# Antibody substitutions at the surface of a DUF2750 protein

Target, a DUF2750 domain-containing protein from Propionibacteriales (possibly a single domain of it): MTVSAAQADAFYREVVEGRTVWTIRDDAGIPAPLDPFSELRAMPFWSREPRARRVVDTVAAYAGFRVDLPITLDVWCERWLPGLERDGLLVGVSWSGARATGYDTTPADMLRNLTARMPDPAGGGSTSA

Starting antibody Fv: VH: QVQLQESGPELVKPGASVKISCKASGYTFTGYENSWVKQSNGKSLEWIGIILPLYGKTNYNQKFKGKATLTVDQASSTAYMQLNSLTSEDSAVYYCVRDEFKDFAFDYWGQGTTLTVSS VL: DIVLTQSPSSIYASLGERVTLTCKASQDIYNVVNWFQQKPGKSPKTLIYRANKLADGVPSRFSGGGSGQDYSLTISSLEFEDIGIYYCLQNFEYPITFGGGTRLEIK

Computed backbone of the complex, before any changes:
């Protein structure tokens, strides 16, 4: 198992559990640097606030960015993933390390991986309290 | 310049259906989203739902599931809202709105379509 | 559903006066707030998005502020054309919801 595959799996689990996705932004907006393998730009997301905060605290390229926007999972799947697909942007998955690198995937693949891990909303009838 | 041109006023009988159109111009239609808003009595506002024109994907306010159906025609850059099983409570002004997900912005509004449901 | 409470419900103010409207959310909405103006008999016009960003073509006398649950719209020097109803909305989570509006009149 590669480090990127393990990071991606942790991201999917944590997002489904936490129901929230985080990104970073400055006055110009959310960064979308070039993915080195696809020549597409990737917009970064994290499953937990501290994971994103570590990047802005330790990576010089992201000095001055803020971690101040949670996106609910429903809004992310319904608006953000389709919008990123439309705009030809990849999803940066839990970028980490000194250069803030990691796994970049298509929005379609992200949605498929999240959906595969979600409970079936139609199968149970009533929700538990 | 961005423009959302809605269809004209509708006077309909209870139980009928109506289809309101919203023609977009001055921008790439599939590059944005469309929300629909109901305004009752000249002040009370309710979000009906959103459609993503590129994919036809929708999300509805639970209050309007079964009442409203949102569609698009990409070729004509037109969004549509169909309202079914009309009652007097559906009498309102209906707005289409351009929505932008990265800025969370309702940035341009249509002129509104007045619907009167009268027996 | 996130409830937005606007106050005051009405403002009577003089030309040139500084006017401030408030919008309180039932939970943190992380600056995901629009403000829009509706003049009598007209369609809405968006003034502010993301709590404090001025929309294109909106006069600089309009500004937005606040954070967390508490947001405001300020008109620095009231003009006659500013008569109307001002609404906030949150676009943070579904369903998208609106405030009840603040009516602005000139003495």
């Amino acid at each position: 198992m590669t480090v990127s595959a393990a990071q991606a799996d942790a991201f999917y689990r944590e997002v489904v559990e936490g129901r929230t996705v985080w990104t970073i932004r400055d006055d110009a907006g959310i960064p979308a640097p070039l993915d080195p393998f696809s020549e597409l730009r990737a917009m970064p997301f994290w499953s937990r606030e501290p994971r994103a905060r570590r990047v802005v605290d330790t990576v010089a390229a992201y000095a001055g960015f803020r971690v101040d926007l949670p996106i609910t999972l429903d809004v992310w799947c319904e608006r953000w993933l389709p919008g990123l697909e439309r705009d030809g942007l990849l999803v940066g998955v839990s970028w980490s390390g000194a250069r803030a690198t990691g796994y970049d995937t298509t929005p379609a693949d992200m949605l498929r991986n999240l959906t595969a891990r979600m409970p079936d909303p139609a199968g149970g009838g009533s929700t538990s309290a | 310049q961005v423009q959302l041109q809605e269809s004209g006023p509708e006077l309909v009988k209870p139980g009928a259906s109506v289809k309101i159109s919203c023609k977009a111009s001055g921008y790439t239609f599939t590059g944005y989203e469309n929300s629909w808003v109901k305004q009752s009595n000249g002040k009370s506002l309710e979000w009906i739902g959103i459609i993503l024109p590129l994919y036809g994907k929708t999300n509805y306010n639970q209050k309007f599931k079964g009442k409203a159906t949102l569609t698009v025609d990409q070729a004509s850059s037109t969004a549509y809202m169909q309202l079914n099983s009309l009652t007097s409570e559906d009498s309102a002004v209906y707005y289409c709105v351009r929505d932008e997900f990265k800025d969370f912005a309702f940035d341009y509004w249509g002129q509104g379509t007045t619907l009167t449901v009268s027996s | 559903d996130i409830v937005l409470t606007q106050s005051p419900s009405s403002i009577y103010a003089s030309l040139g006066e500084r006017v401030t409207l408030t919008c309180k959310a039932s939970q943190d909405i992380y600056n995901v707030v629009n403000w829009f103006q509706q003049k009598p008999g007209k369609s809405p016009k968006t003034l502010i998005y993301r709590a404090n960003k001025l929309a294109d073509g909106v006069p600089s006398r309009f500004s937005g502020g606040g954070s967390g649950q508490d947001y405001s719209l300020t008109i620095s020097s009231l003009e006659f054309e500013d008569i109307g109803i001002y609404y906030c909305l949150q676009n943070f989570e579904y369903p998208i919801t609106f405030g009840g509006g603040t009516r602005l009149e000139i003495k």

The site was a helical stretch of the target from Asp74 to Asp87, with neighbouring loops around Arg25 and Pro70. The heavy chain began over the helical part and the light chain mostly over the loops. Antibody residues carry H: or L: and are numbered sequentially along each chain; unprefixed residues belong to the target.

All structures and outcomes here came from computation, and no affinity was measured. Each round modified the reference, the best design up to that point, and was compared with it.

## Around Arg79 and Pro70

In round 1, H:I50R+L:Y30R+L:R50K gave a much poorer predicted binder. H:Ile50 had rested against Arg79 and L:Tyr30 against Pro70, while L:Arg50 lay near the like-charged Arg25. The variant could not be placed reliably. Putting arginine beside Arg79 and removing a ring from the proline were both plausible costs.

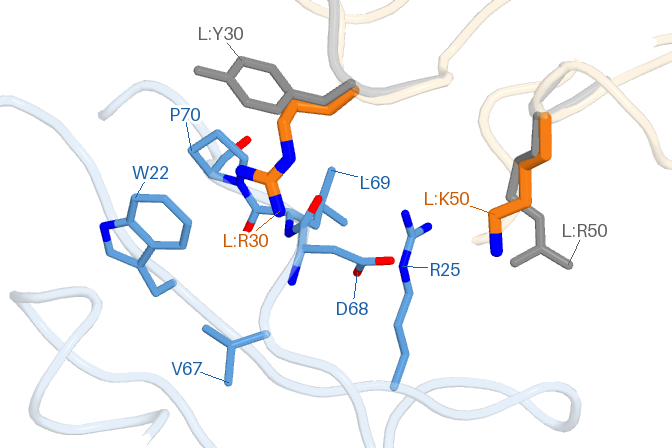
L:Y30R and L:R50K laid onto the reference pose near Arg25, Asp68, Leu69 and Pro70, with old side chains gray, new ones orange and target residues blue. The close-ups each come from a single predicted structure, whose polar contacts are dashed; the text goes by what most predictions agree on, which may be fewer bonds.

Round 2 tested H:I50V alone, which was predicted to diminish binding. Valine is one methylene shorter than isoleucine and may have fallen short of Arg79, although the model was too uncertain to show this.

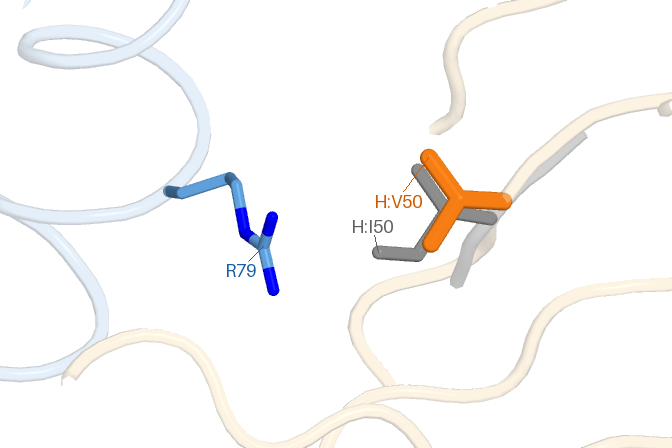
H:I50V beside Arg79.

H:T30S+H:F101Q, in round 3, was predicted to destabilize the complex severely. H:Thr30 had only grazed Arg86, whereas H:Phe101 had lain across Arg79, Trp80 and Gly83. Glycine leaves room on a helix for a flat ring, so losing the phenylalanine seemed the likelier cause. No dependable pose emerged to support that reading.

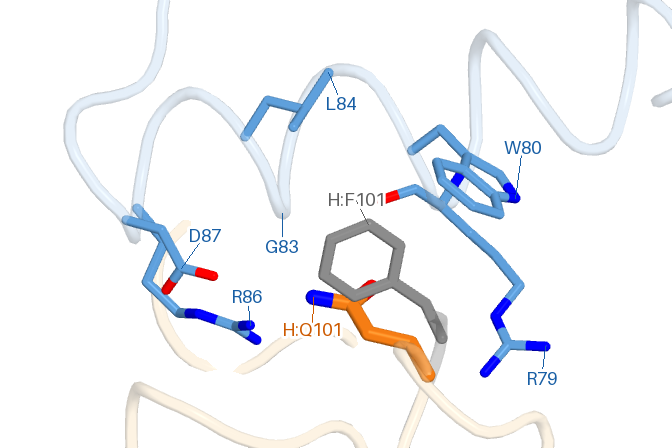
H:F101Q laid onto the reference pose at Arg79, Trp80 and Gly83.

Round 4 combined H:E100W+H:F104L+L:Y30M+L:Y94W and produced a far poorer predicted binder. It replaced the rings of H:Phe104 on Leu69 and Trp80, L:Tyr30 on Pro70, and L:Tyr94 on Glu78 and Arg79. It also added bulk where H:Glu100 had brushed Arg79. With the binding geometry unresolved, no single substitution could be blamed.

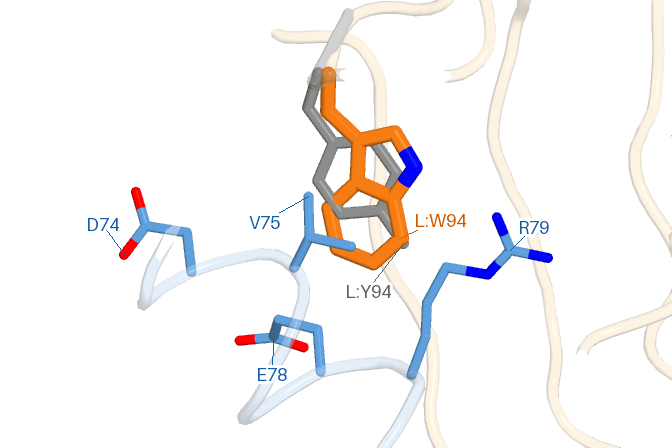
L:Y94W laid onto the reference pose near Val75, Glu78 and Arg79.

Predicted binding fell with H:G31Y in round 5. H:Gly31 had formed a backbone hydrogen bond to Arg86. The variant's placement was uncertain, but a large side chain may have crowded that approach or altered the loop's shape.

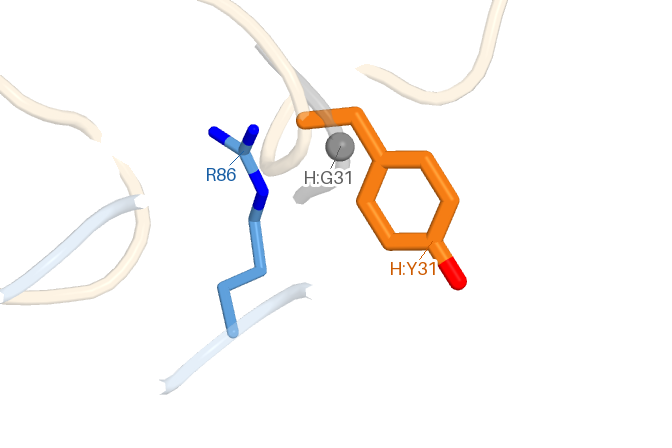
H:G31Y near Arg86.

Round 6, H:D99N+L:E93K, also yielded a poorer predicted binder. Asparagine kept the shape of H:Asp99 but lacked the charge for its salt bridge to Arg79. L:Glu93 had only skimmed Thr72 and Val75, so the salt bridge was the more obvious suspect, though no reliable structure was obtained. The starting design remained the reference.

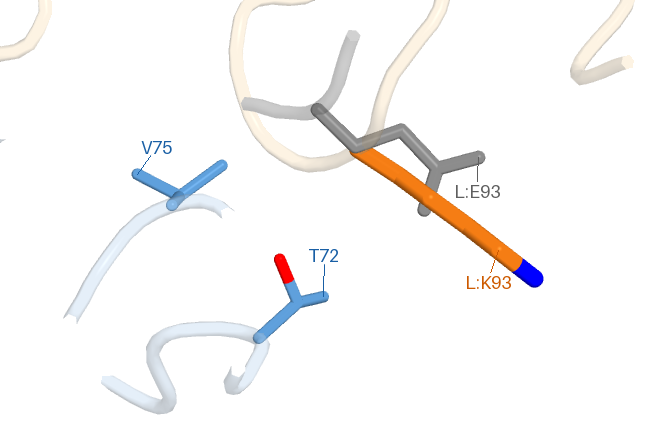
L:E93K near Thr72 and Val75.

## The heavy chain along the helix

In round 7, H:E33D was predicted to stabilize the complex, and it was carried forward. The shorter acid kept the salt bridges to Arg79 and Arg86. H:Phe101 gained contact with Leu84, while Arg79 lost its hydrogen bond with L:Asn91 and its packing against L:Tyr94. Aspartate may have supplied the same charge with less flexibility and allowed a closer fit.

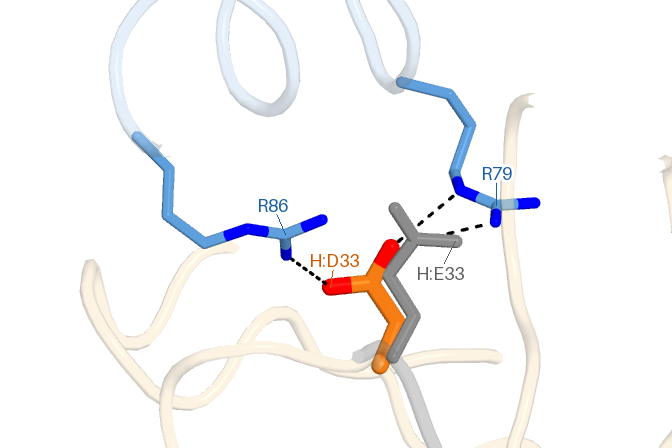
H:E33D with Arg79 and Arg86.

Round 8 introduced H:G31K+H:N59Y+H:F101L, which was predicted to diminish binding sharply. Lysine brought positive charge near Arg86, tyrosine displaced the asparagine that hydrogen-bonded to Glu78, and leucine replaced the ring spanning Arg79, Trp80, Gly83 and Leu84. Any of these could have mattered, and the complex was not modelled with confidence.

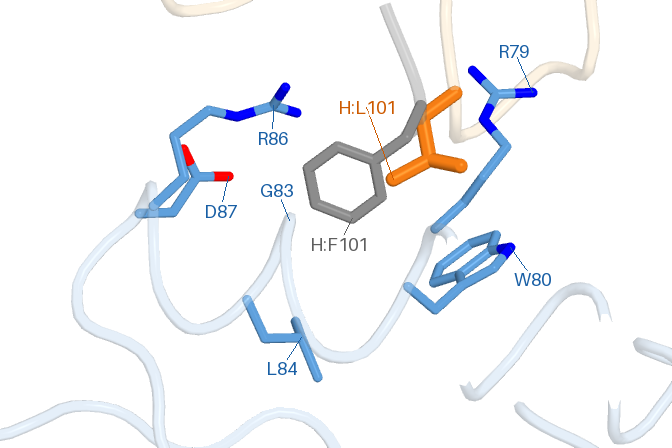
H:F101L near Arg79, Trp80, Gly83 and Leu84.

A much poorer predicted binder came from H:Y55R+H:F101R+H:K102R+H:F104H in round 9. H:Tyr55 had covered Pro82 and hydrogen-bonded to the backbone of Pro82 and Arg86, and H:Lys102 had touched Met43 and paired with Asp87. Both CDR-H3 phenylalanines on Trp80 became polar residues. The pose was unreliable, but trading rings for positive charge near Arg79 and Arg86 probably suited this surface badly.

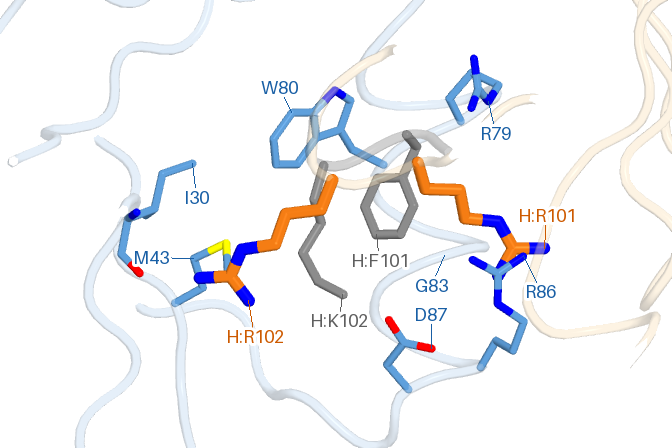
H:F101R and H:K102R laid onto the reference pose near Met43, Arg79, Trp80, Arg86 and Asp87.

Round 10, H:K102R+L:Y94Q, was predicted to boost binding and became the reference. H:Arg102 kept the Asp87 salt bridge and added a backbone hydrogen bond with Arg25, although it gave up Met43 and came near the like-charged Arg86. Position L:94 made only glancing contacts before and after. Elsewhere, H:Asp33 settled against Arg79 and L:Arg50 against Arg25, while H:Phe101 left Leu84. Neither substitution was isolated, but the result suggested that H:K102R had not been the main problem in round 9.

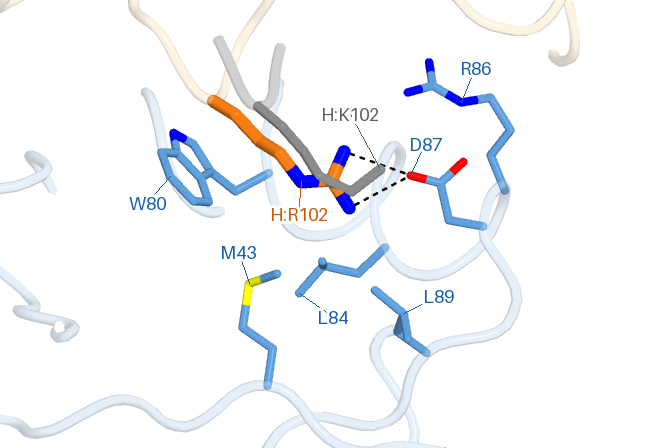
H:K102R among Met43, Trp80, Arg86 and Asp87.

## The Arg86 and loop flanks

H:L54Y+L:N52S+L:F92Y made a better predicted binder in round 11, and all three were kept. H:Tyr54 lay against Arg86 as leucine had, now offering an aromatic face that can favor a cation. L:Tyr92 held Thr72 but lost Pro70, and position L:52 had no consistent target contact in either form. H:Tyr55 lost its hydrogen bond to the Arg86 backbone. These contacts did not clearly explain the gain.

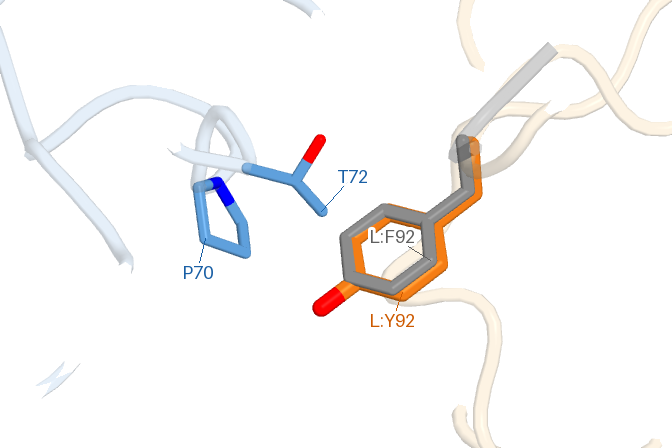
L:F92Y near Pro70 and Thr72.

In round 12, H:K57L+H:F101Y+H:D103M was predicted to destabilize the complex substantially. H:Tyr101 preserved the contacts with Arg79, Trp80 and Gly83, and H:Leu57 gave up only a faint touch on Glu78. Methionine, however, removed the H:Asp103 salt bridge to Arg25. The hydrogen bond between H:Arg102 and Arg25 went too, as did L:Val32's contact with Leu69. Loosening on this flank probably outweighed gains by H:Tyr55 at Arg86 and H:Arg102 at Trp80, though a cost from the new hydroxyl could not be excluded.

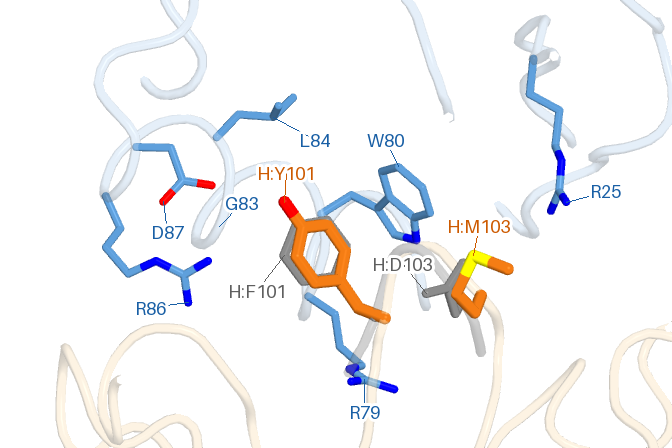
H:F101Y and H:D103M with Arg25, Arg79, Trp80 and Gly83.

Predicted binding dropped steeply in round 13 with H:D99Y+H:F101Q+H:R102Q+L:N31R. The set removed the charges that H:Asp99 and H:Arg102 had offered to Arg79 and Asp87, along with the ring between them. It also put arginine where L:Asn31 had met Leu69. No trustworthy pose remained to separate these effects.

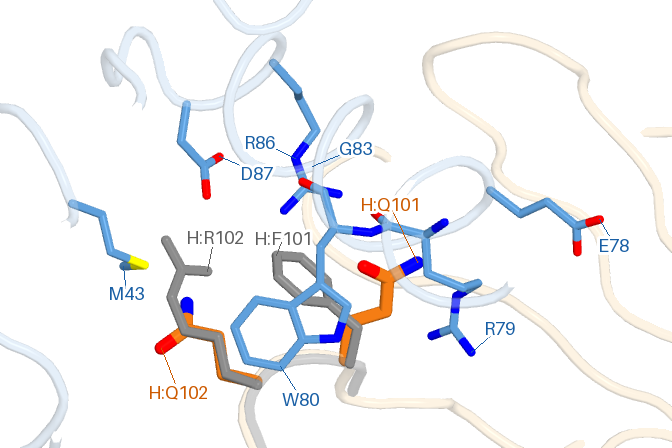
H:R102Q and H:F101Q laid onto the reference pose near Arg79, Trp80, Gly83 and Asp87.

Round 14 restored two starting residues with H:D33E+H:Y54L, giving a far poorer predicted binder. H:Glu33 still formed a salt bridge to Arg79 but lacked aspartate's packing against it, and H:Leu54 still touched Arg86. L:Asn91 regained its hydrogen bond to Arg79, while L:Arg50 lost Leu69. The contact changes were modest for so large a loss, which nevertheless agreed with rounds 7 and 11 and supported keeping aspartate and tyrosine together.

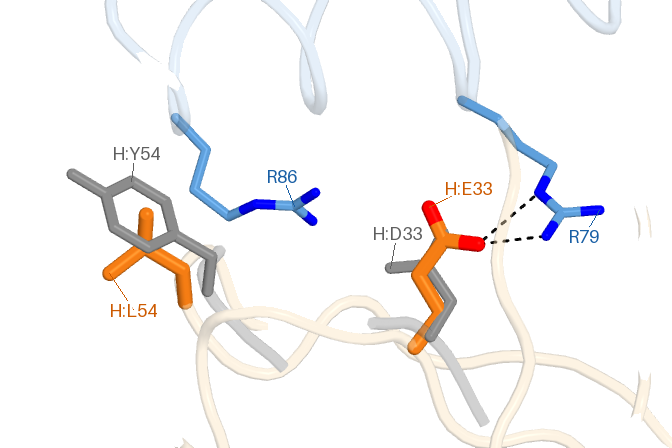
H:D33E and H:Y54L with Arg79 and Arg86.

## CDR-L3 and the surroundings of Arg79

Round 15, H:A105L+H:F106M+L:Q94Y+L:I96F, was predicted to stabilize the complex and became the reference. Glutamine at L:94 had scarcely reached Glu78, but the restored tyrosine lay against Asp74, Val75 and Glu78. L:Phe96 came lightly into contact with Val75 and Arg79. L:Tyr92 recovered Pro70 and added a backbone hydrogen bond to Thr72, while H:Tyr55 gained Glu85 and lost its hydrogen bond to Pro82.

Positions H:105 and H:106 had no steady target contact before or after, so any effect was probably indirect. Because round 10 had improved while removing L:Tyr94, the value of that ring may have depended on its neighbours.

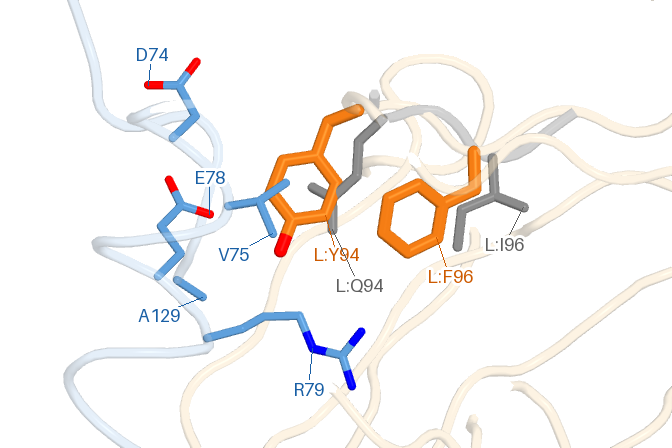
L:Q94Y and L:I96F near Asp74, Val75, Glu78 and Arg79.

In round 16, H:D33Y+H:F104H+L:R50Q was predicted to diminish binding greatly. H:Tyr33 touched Arg79 and hydrogen-bonded to the backbone of Arg79 and Gly83, but could form no salt bridge. H:His104 kept Trp80 and lost Leu69. L:Gln50 hardly reached Arg25, escaping arginine's charge repulsion there but surrendering its Asp68 salt bridge and Leu69 contact. H:Ile50's packing and H:Asp99's backbone hydrogen bond to Arg79 also disappeared. The new hydrogen bonds, and added contact between H:Tyr55 and Arg86, apparently could not compensate.

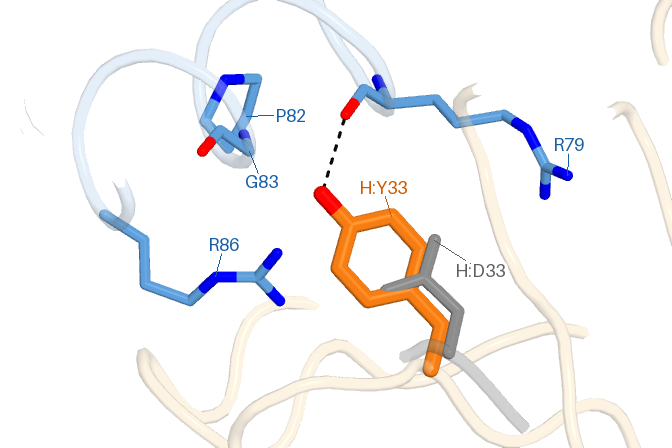
H:D33Y with Arg79, Pro82, Gly83 and Arg86.

## The resulting interface

The round 15 design was the best overall, a far better predicted binder than the start, with a confidently modelled interface. It carried H:E33D+H:L54Y+H:K102R+H:A105L+H:F106M and L:N52S+L:F92Y+L:I96F, with L:94 back at its original tyrosine.

Final Fv: VH: QVQLQESGPELVKPGASVKISCKASGYTFTGYDNSWVKQSNGKSLEWIGIILPYYGKTNYNQKFKGKATLTVDQASSTAYMQLNSLTSEDSAVYYCVRDEFRDFLMDYWGQGTTLTVSS VL: DIVLTQSPSSIYASLGERVTLTCKASQDIYNVVNWFQQKPGKSPKTLIYRASKLADGVPSRFSGGGSGQDYSLTISSLEFEDIGIYYCLQNYEYPFTFGGGTRLEIK

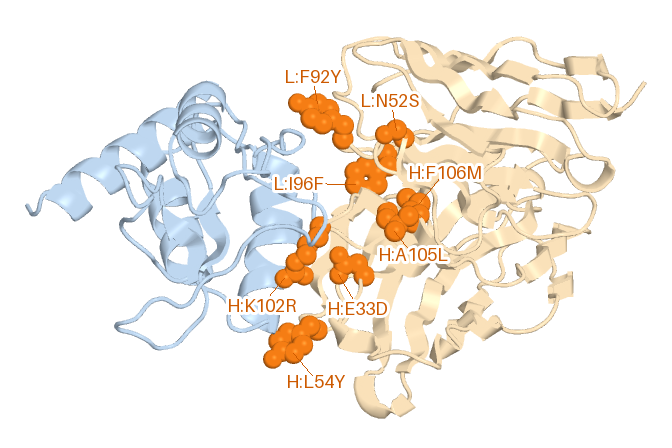
The final complex, with the target pale blue, the binder pale orange and side chains that differ from the start as orange spheres.

The predictions favored surrounding Arg79 with short acids, H:Asp33 and H:Asp99, and nonpolar support from H:Ile50 and H:Leu52. They favored phenylalanine at H:101 over Arg79, Trp80 and Gly83, and at H:104 across Leu69 and Trp80. Tyrosines covered the edges: H:54 at Arg86, H:55 at Pro82 and Glu85, L:30 and L:92 at Pro70, and L:94 at Val75 and Glu78. Further charge pairs joined H:Arg102 to Asp87, H:Asp103 to Arg25 and L:Arg50 to Asp68.

The predictions argued against enlarging H:Gly31, shortening H:Ile50, neutralizing the paired charges, or replacing the CDR-H3 phenylalanines, especially with positive charge near Arg79. Only H:E33D, H:I50V and H:G31Y were tested singly, so the other preferences remained inferences from combined substitutions and modelled contacts.